Sequence edits in a minibinder against a Pseudofrankia helix-turn-helix domain protein

The target was a helix-turn-helix domain protein from Pseudofrankia.

Target sequence: MAANRTSTSVRTPLPHELREERRQAGRTQREVADEMDWSESKIYRIEKGEVGISTTDLKALLSYYRVTDEDRISYLIRMRRAGREAGPPGS

Starting minibinder: PSARTRRIVSGTLDSMEHMGFINAGQKPRYVGFLTALVEYLLNGGTDAAGFIEERKSEFPELPDEAFDFIEENVEDRVQ

Modelled complex:
């Protein structure tokens, strides 16, 4: 079966994508908190979509995860911008 | 339990406390459960959510979010 290229243009929320990048990098939330000088609660809530992340922090986080693919980096930054412009749906 | 298991369990308990799901005095209550979960995963278990579901009724004081956190936190530390 050909890969489904999101035939419906499904948007994956940035928080979920960040959790997957952290897991693929083999890092715990505590390790991320220590690296970013955050509370463990902050990374947990960022990954749940309850707290936003700045572009500067996003880039630092992706560097820590060793994400080097520029297309992937640009995609995640676009997801951040799209999420902030659209706003949470009233939660 | 191994030194690795003890370190993971201690780290998870500290994180549960930091998140506010438990206080320090409650940590001993969860050691046996977390030890069993960690050993299950280190021995090749692949269904942490199912393992937790089978035992979550033992800990009615914890909200569902705490069990989701435990699953994610332990899996991260085991990998």
């Amino acid at each position: 079966m050909a890969a489904n290229r999101t035939s419906t243009s499904v948007r994956t929320p940035l928080p979920h994508e960040l959790r997957e990048e952290r897991r693929q990098a083999g890092r715990t939330q505590r390790e991320v908190a220590d690296e970013m000088d955050w509370s463990e609660s902050k990374i947990y809530r960022i990954e749940k979509g309850e707290v936003g992340i700045s572009t500067t922090d996003l880039k630092a986080l992706l560097s820590y995860y060793r994400v080097t693919d520029e297309d992937r980096i640009s995609y995640l930054i676009r997801m951040r911008r799209a999420g902030r412009e659209a706003g949470p749906p009233g939660s | 339990p191994s030194a690795r298991t003890r370190r993971i369990v201690s780290g998870t308990l500290d994180s549960m406390e930091h998140m506010g799901f438990i206080n320090a005095g409650q940590k001993p209550r969860y050691v046996g459960f977390l030890t069993a979960l960690v050993e299950y995963l280190l021995n090749g278990g692949t269904d942490a959510a199912g393992f937790i579901e089978e035992r979550k009724s033992e800990f009615p004081e914890l909200p569902d979010e705490a069990f989701d956190f435990i699953e994610e936190n332990v899996e991260d530390r085991v990998q």

All structures and binding effects were computed rather than measured, and they may be mistaken.

Round 1. Binder serine 15 was changed to asparagine and methionine 19 to isoleucine, both in helix 1. Their original contacts were unknown because the starting design could not be placed reliably on the target. The pair was computed to be unfavorable and was dropped. The variant's placement was also uncertain, so no contact explained the result.

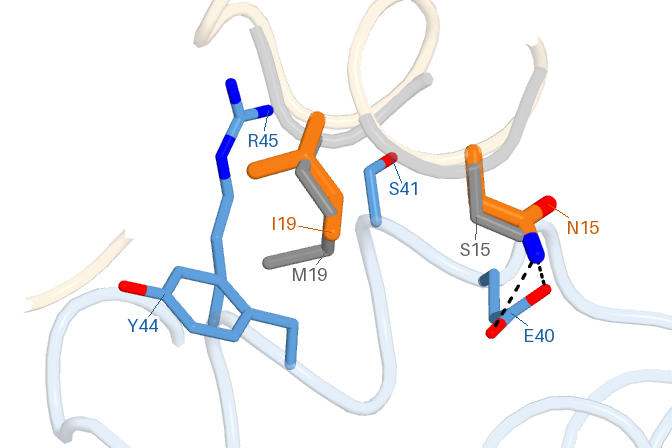
Serine 15 to asparagine and methionine 19 to isoleucine, with the old binder laid onto the new pose, old side chains gray, new ones orange, and target Glu40, Ser41, Tyr44 and Arg45 blue. In every panel, a dashed line is a polar contact in that particular model; the text counts only contacts that most of the models share.

Round 2. Phenylalanine 69 to tyrosine added a hydroxyl to a ring in binder helix 4 that had no established partner. The variant was inferior by the score to the starting design. It had no dependable binding mode to suggest why.

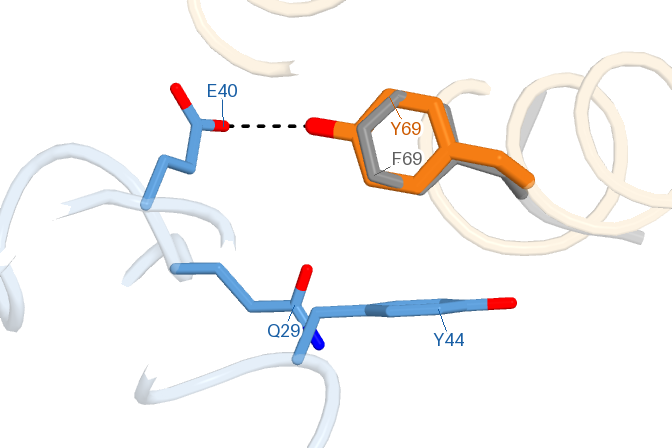
Phenylalanine 69 to tyrosine, with target Gln29, Glu40 and Tyr44.

Round 3. Binder glutamate 72, in helix 4 and likewise without assignable contacts, was changed to proline. This was predicted to weaken binding and was not kept. The complex remained unresolved, but proline lacks a backbone amide hydrogen and may have disturbed the helix.

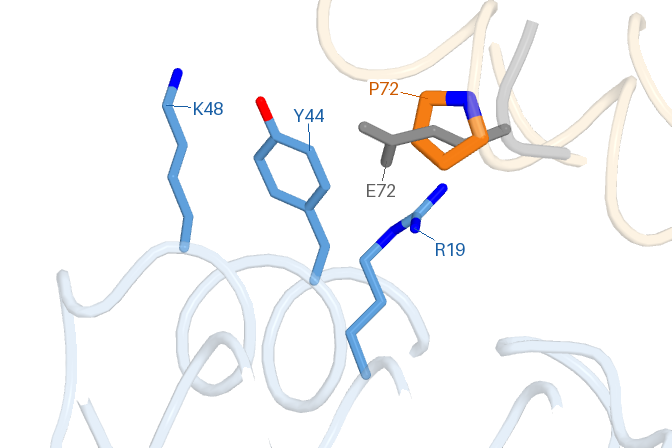
Glutamate 72 to proline, with target Arg19, Tyr44 and Lys48.

Round 4. Histidine 18 to tryptophan enlarged a side chain of binder helix 1 whose partners were undetermined. The edit was computed to be unfavorable, and the starting sequence remained the working design. No trustworthy contacts emerged to account for this.

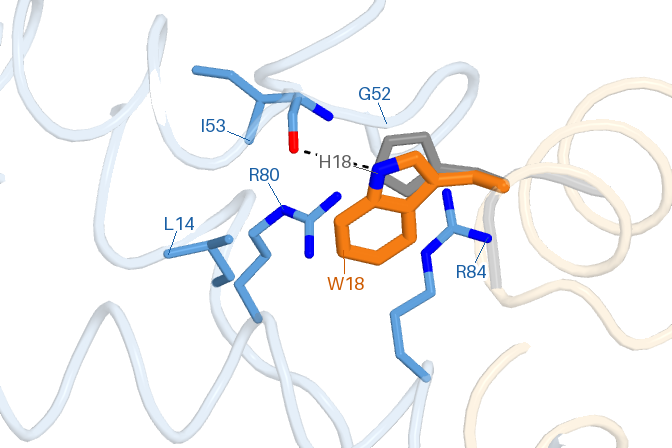
Histidine 18 to tryptophan, with the old binder laid onto the new pose and target Leu14, Gly52, Ile53, Arg80 and Arg84 drawn.

Round 5. Aspartate 14 to glutamate and histidine 18 to asparagine were made together in binder helix 1, where neither residue had defined contacts. The pair was predicted to strengthen binding and entered the working design. The binder now adopted a credible pose: Glu14 lay against target Arg30 and formed a salt bridge with it, while Asn18 hydrogen-bonded to target Glu40. The longer acid may have reached the arginine more easily, and the amide plausibly suited the target carboxylate, but the contributions were not separated.

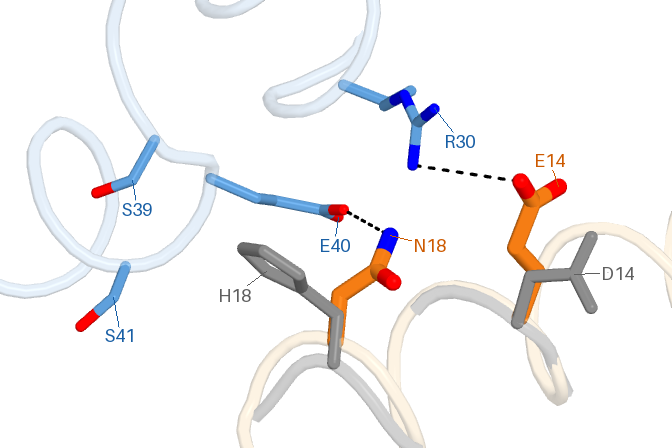
Aspartate 14 to glutamate and histidine 18 to asparagine, with target Arg30, Ser39, Glu40 and Ser41.

Round 6. The binder edits were aspartate 64 to lysine, in helix 4, and glutamine 79 to arginine, in the terminal loop. Asp64 had no persistent target contact, whereas Gln79 hydrogen-bonded to the backbone and side chain of target Arg23. The variant was inferior by the score and was set aside. It no longer docked reliably, perhaps because both edits added positive charge against an arginine-rich site.

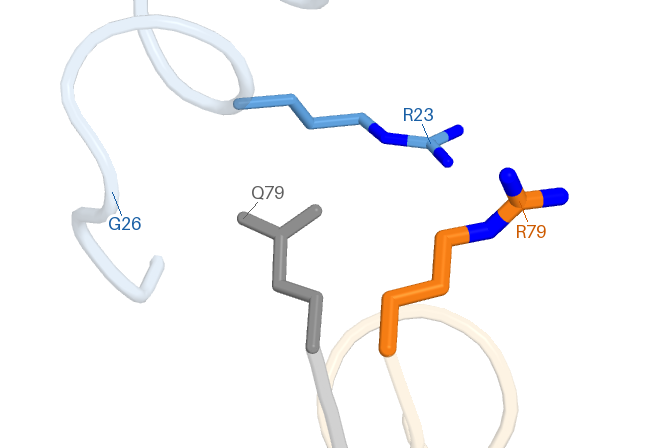
Glutamine 79 to arginine, with target Arg23 and Gly26.

Round 7. Asparagine 18 to aspartate was combined with glutamate 65 to aspartate. Binder Asn18 had hydrogen-bonded to target Glu40. Binder Glu65, in helix 4, had rested on target Tyr44, formed a salt bridge with Arg45 and sat near the similarly charged Glu50. Together the edits were predicted to diminish binding, and neither was retained. The pose became uncertain. Asp18 would have faced Glu40 with a repelling charge in place of a hydrogen-bond donor, although the shorter acid at position 65 could also have mattered.

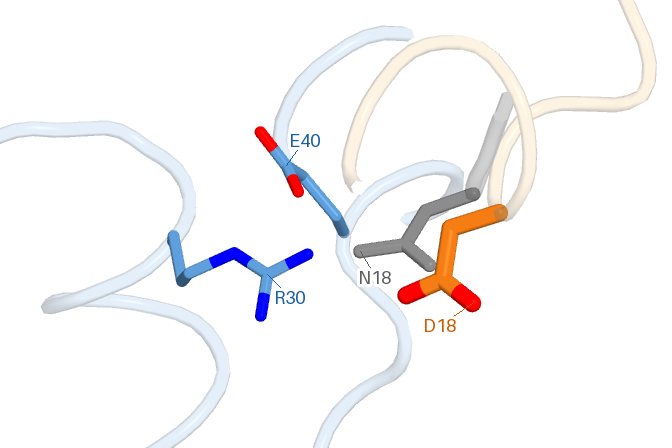
Asparagine 18 to aspartate, with target Arg30 and Glu40.

Round 8. Asparagine 73 to alanine trimmed a residue in binder helix 4 that only grazed target Glu40. The result was superior by the score and became the working design. Ala73 made no lasting contact, and binder Arg77 now lay near target Arg30, a pairing of like charges. These contacts did not explain the gain, which may have reflected alanine's greater preference for helices.

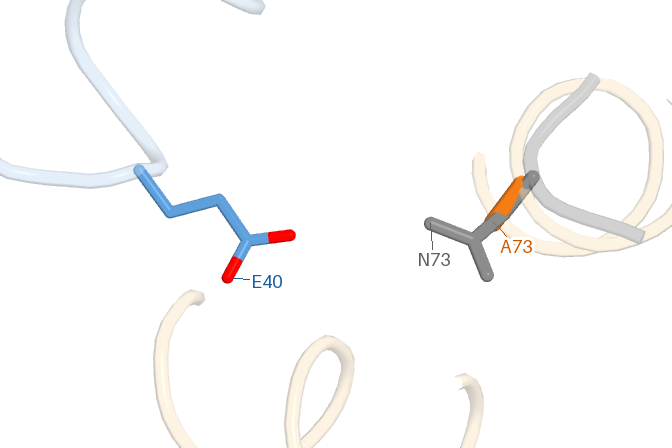
Asparagine 73 to alanine, with target Glu40.

Round 9. Binder glutamate 14 was changed to arginine and glutamate 72 to asparagine. Glu14 had packed and paired with target Arg30, while Glu72 had leaned on target Arg19 and formed salt bridges with Arg19 and Lys48. The combination was computed to be strongly unfavorable and was discarded. No reliable complex remained. Placing an arginine opposite Arg30 was a likely cause, but asparagine may also have cost contacts at position 72 without replacing them.

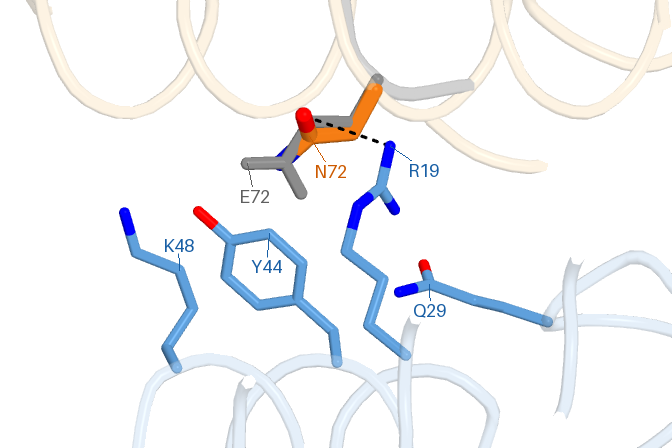
Glutamate 72 to asparagine, with target Arg19, Gln29, Tyr44 and Lys48.

Round 10. Glutamine 79 to arginine was made alone, replacing the binder residue that hydrogen-bonded to target Arg23. The edit was predicted to weaken binding greatly and was rejected. The binder lost its defined placement, probably through repulsion between the new arginine and Arg23.

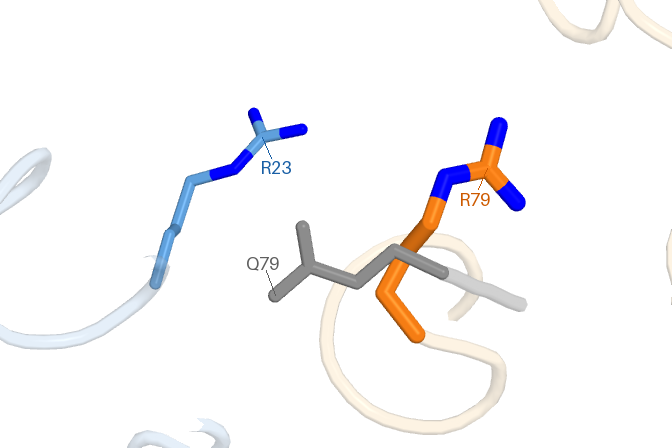
Glutamine 79 to arginine, with target Arg23.

Round 11. Glutamate 72 to lysine reversed the charge of the binder residue bridging target Arg19 and Lys48. By the score, this variant was far inferior to the working design. Its contacts could not be assigned, but a positive side chain would presumably have been repelled by both basic neighbors.

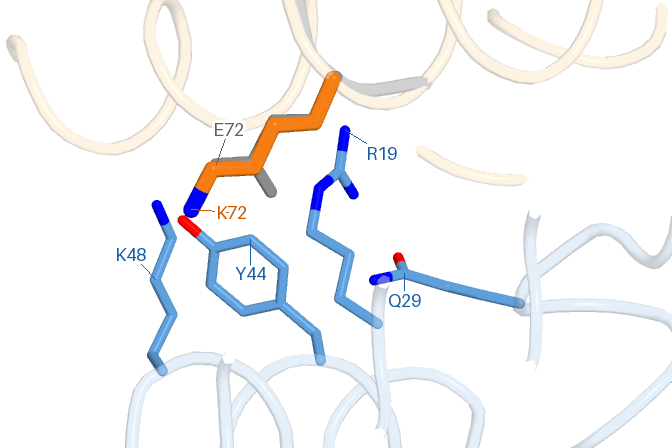
Glutamate 72 to lysine, with the variant laid onto the earlier pose beside target Arg19, Gln29, Tyr44 and Lys48.

Round 12. Binder serine 15, which hydrogen-bonded to target Glu40 from helix 1, was changed to arginine. This was predicted to diminish binding sharply, and serine stayed. The variant had no convincing pose. Although arginine can pair with glutamate, it may have been too bulky here or too close to target Arg30.

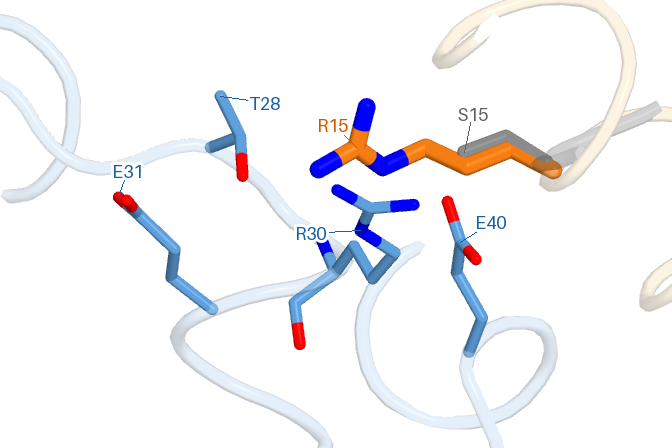
Serine 15 to arginine, with the variant laid onto the earlier pose beside target Thr28, Arg30, Glu31 and Glu40.

Round 13. Glutamine 79 to asparagine shortened the binder's terminal side chain, the hydrogen-bond partner of target Arg23, by one methylene. The edit was computed to be unfavorable and was not adopted. Asn79 only brushed Arg23, and the hydrogen bonds were gone. Together with the arginine result, this suggested that the position needed sufficient reach without positive charge.

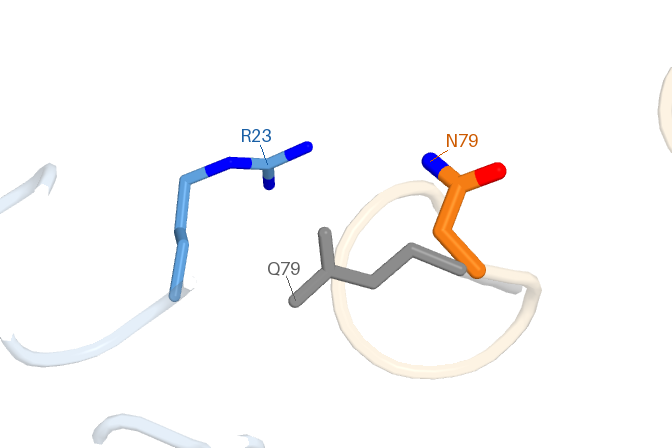
Glutamine 79 to asparagine, with target Arg23.

Round 14. Serine 15 to alanine removed the hydroxyl from the binder residue hydrogen-bonded to target Glu40. The variant was markedly inferior by the score, leaving the working design unchanged. It could not be positioned with confidence. Since both smaller and larger replacements had fared poorly, the site appeared to favor a compact hydrogen-bond donor.

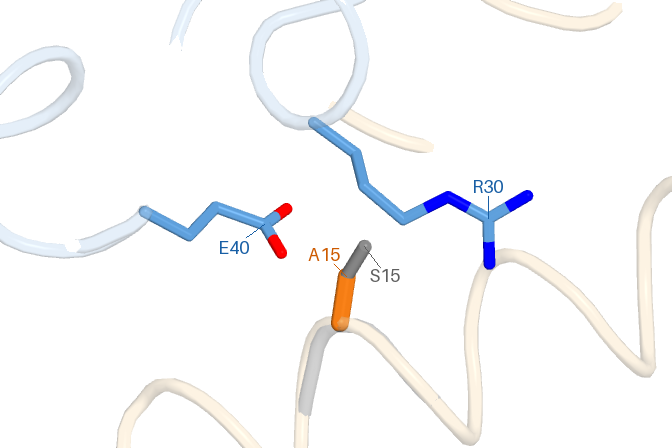
Serine 15 to alanine, with the variant laid onto the earlier pose beside target Arg30 and Glu40.

Round 15. Glutamate 72 to isoleucine put a branched, nonpolar side chain where the binder had salt bridges to target Arg19 and Lys48. The edit was predicted to boost binding substantially and was carried forward. Ile72 nestled against target Arg19, Gln29 and Tyr44, and binder Asp68 gained a hydrogen bond to Tyr44 and a salt bridge with Lys48. Nonpolar packing probably served this spot better than charge pairing, especially with Asp68 taking over Lys48. Proline, asparagine and lysine presumably could not offer the same fit.

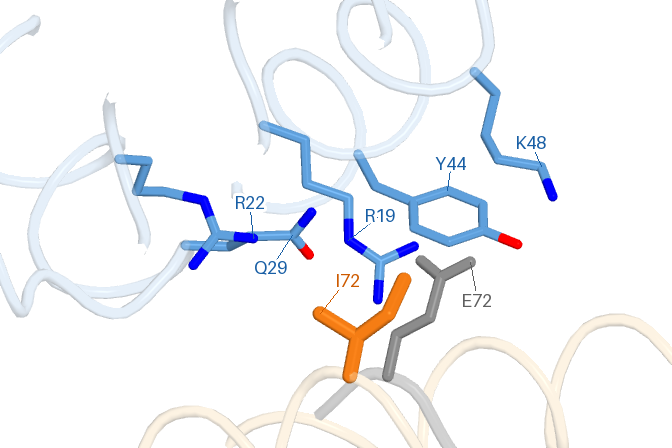
Glutamate 72 to isoleucine, with target Arg19, Arg22, Gln29, Tyr44 and Lys48.

Round 16. Proline 63 to serine altered a binder loop residue, just before helix 4, that had no sustained contact with the target. The edit was computed to be favorable and was kept. Ser63 had no regular partner either, so contacts did not explain the result. A more flexible loop may have helped helix 4 settle.

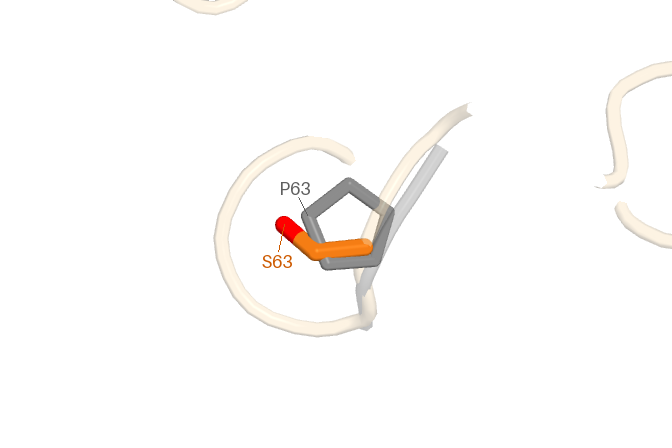
Proline 63 to serine, with no target residue near enough to be drawn.

The best design overall carried aspartate 14 to glutamate, histidine 18 to asparagine, proline 63 to serine, glutamate 72 to isoleucine and asparagine 73 to alanine. It was far superior to the start by the score, and its interface was predicted with confidence.

Final sequence: PSARTRRIVSGTLESMENMGFINAGQKPRYVGFLTALVEYLLNGGTDAAGFIEERKSEFPELSDEAFDFIEIAVEDRVQ

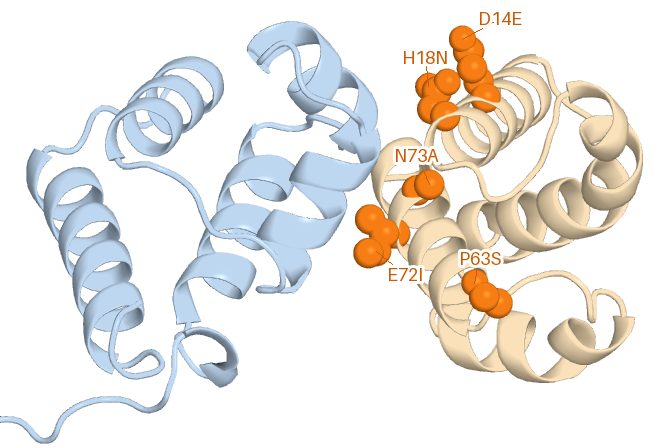
The final complex, with the target pale blue, the binder pale orange and side chains that differ from the start as orange spheres.

The predictions favored a binder that combined nonpolar packing around target Tyr44 with acids facing the target's basic residues. Binder Met19, Phe69 and Ile72 supplied that packing, with Met19 also meeting target Glu40 and Ser41, and Ile72 meeting Gln29. Binder Glu65 lay against Tyr44 as well. Among the other binder acids, Glu14 paired with target Arg30, Asp68 with Lys48, Glu75 with Arg19, and Asp76 with Arg22 and Arg23, although the last three acids were never edited. Target Glu40 was best served by small, neutral hydrogen-bond donors, binder Ser15 and Asn18, and target Arg23 by the longer amide of binder Gln79. Alanine at binder position 73 and serine at 63 were preferred without steady target contact.

The predictions disfavored positive charge at binder positions 72 and 79, proline at 72, a shorter amide at 79 and every replacement tried for Ser15. Tryptophan at 18 and tyrosine at 69 were also unfavorable, though tested only before a pose was established. The evidence against arginine at 14 and aspartate at 18 came solely from paired edits.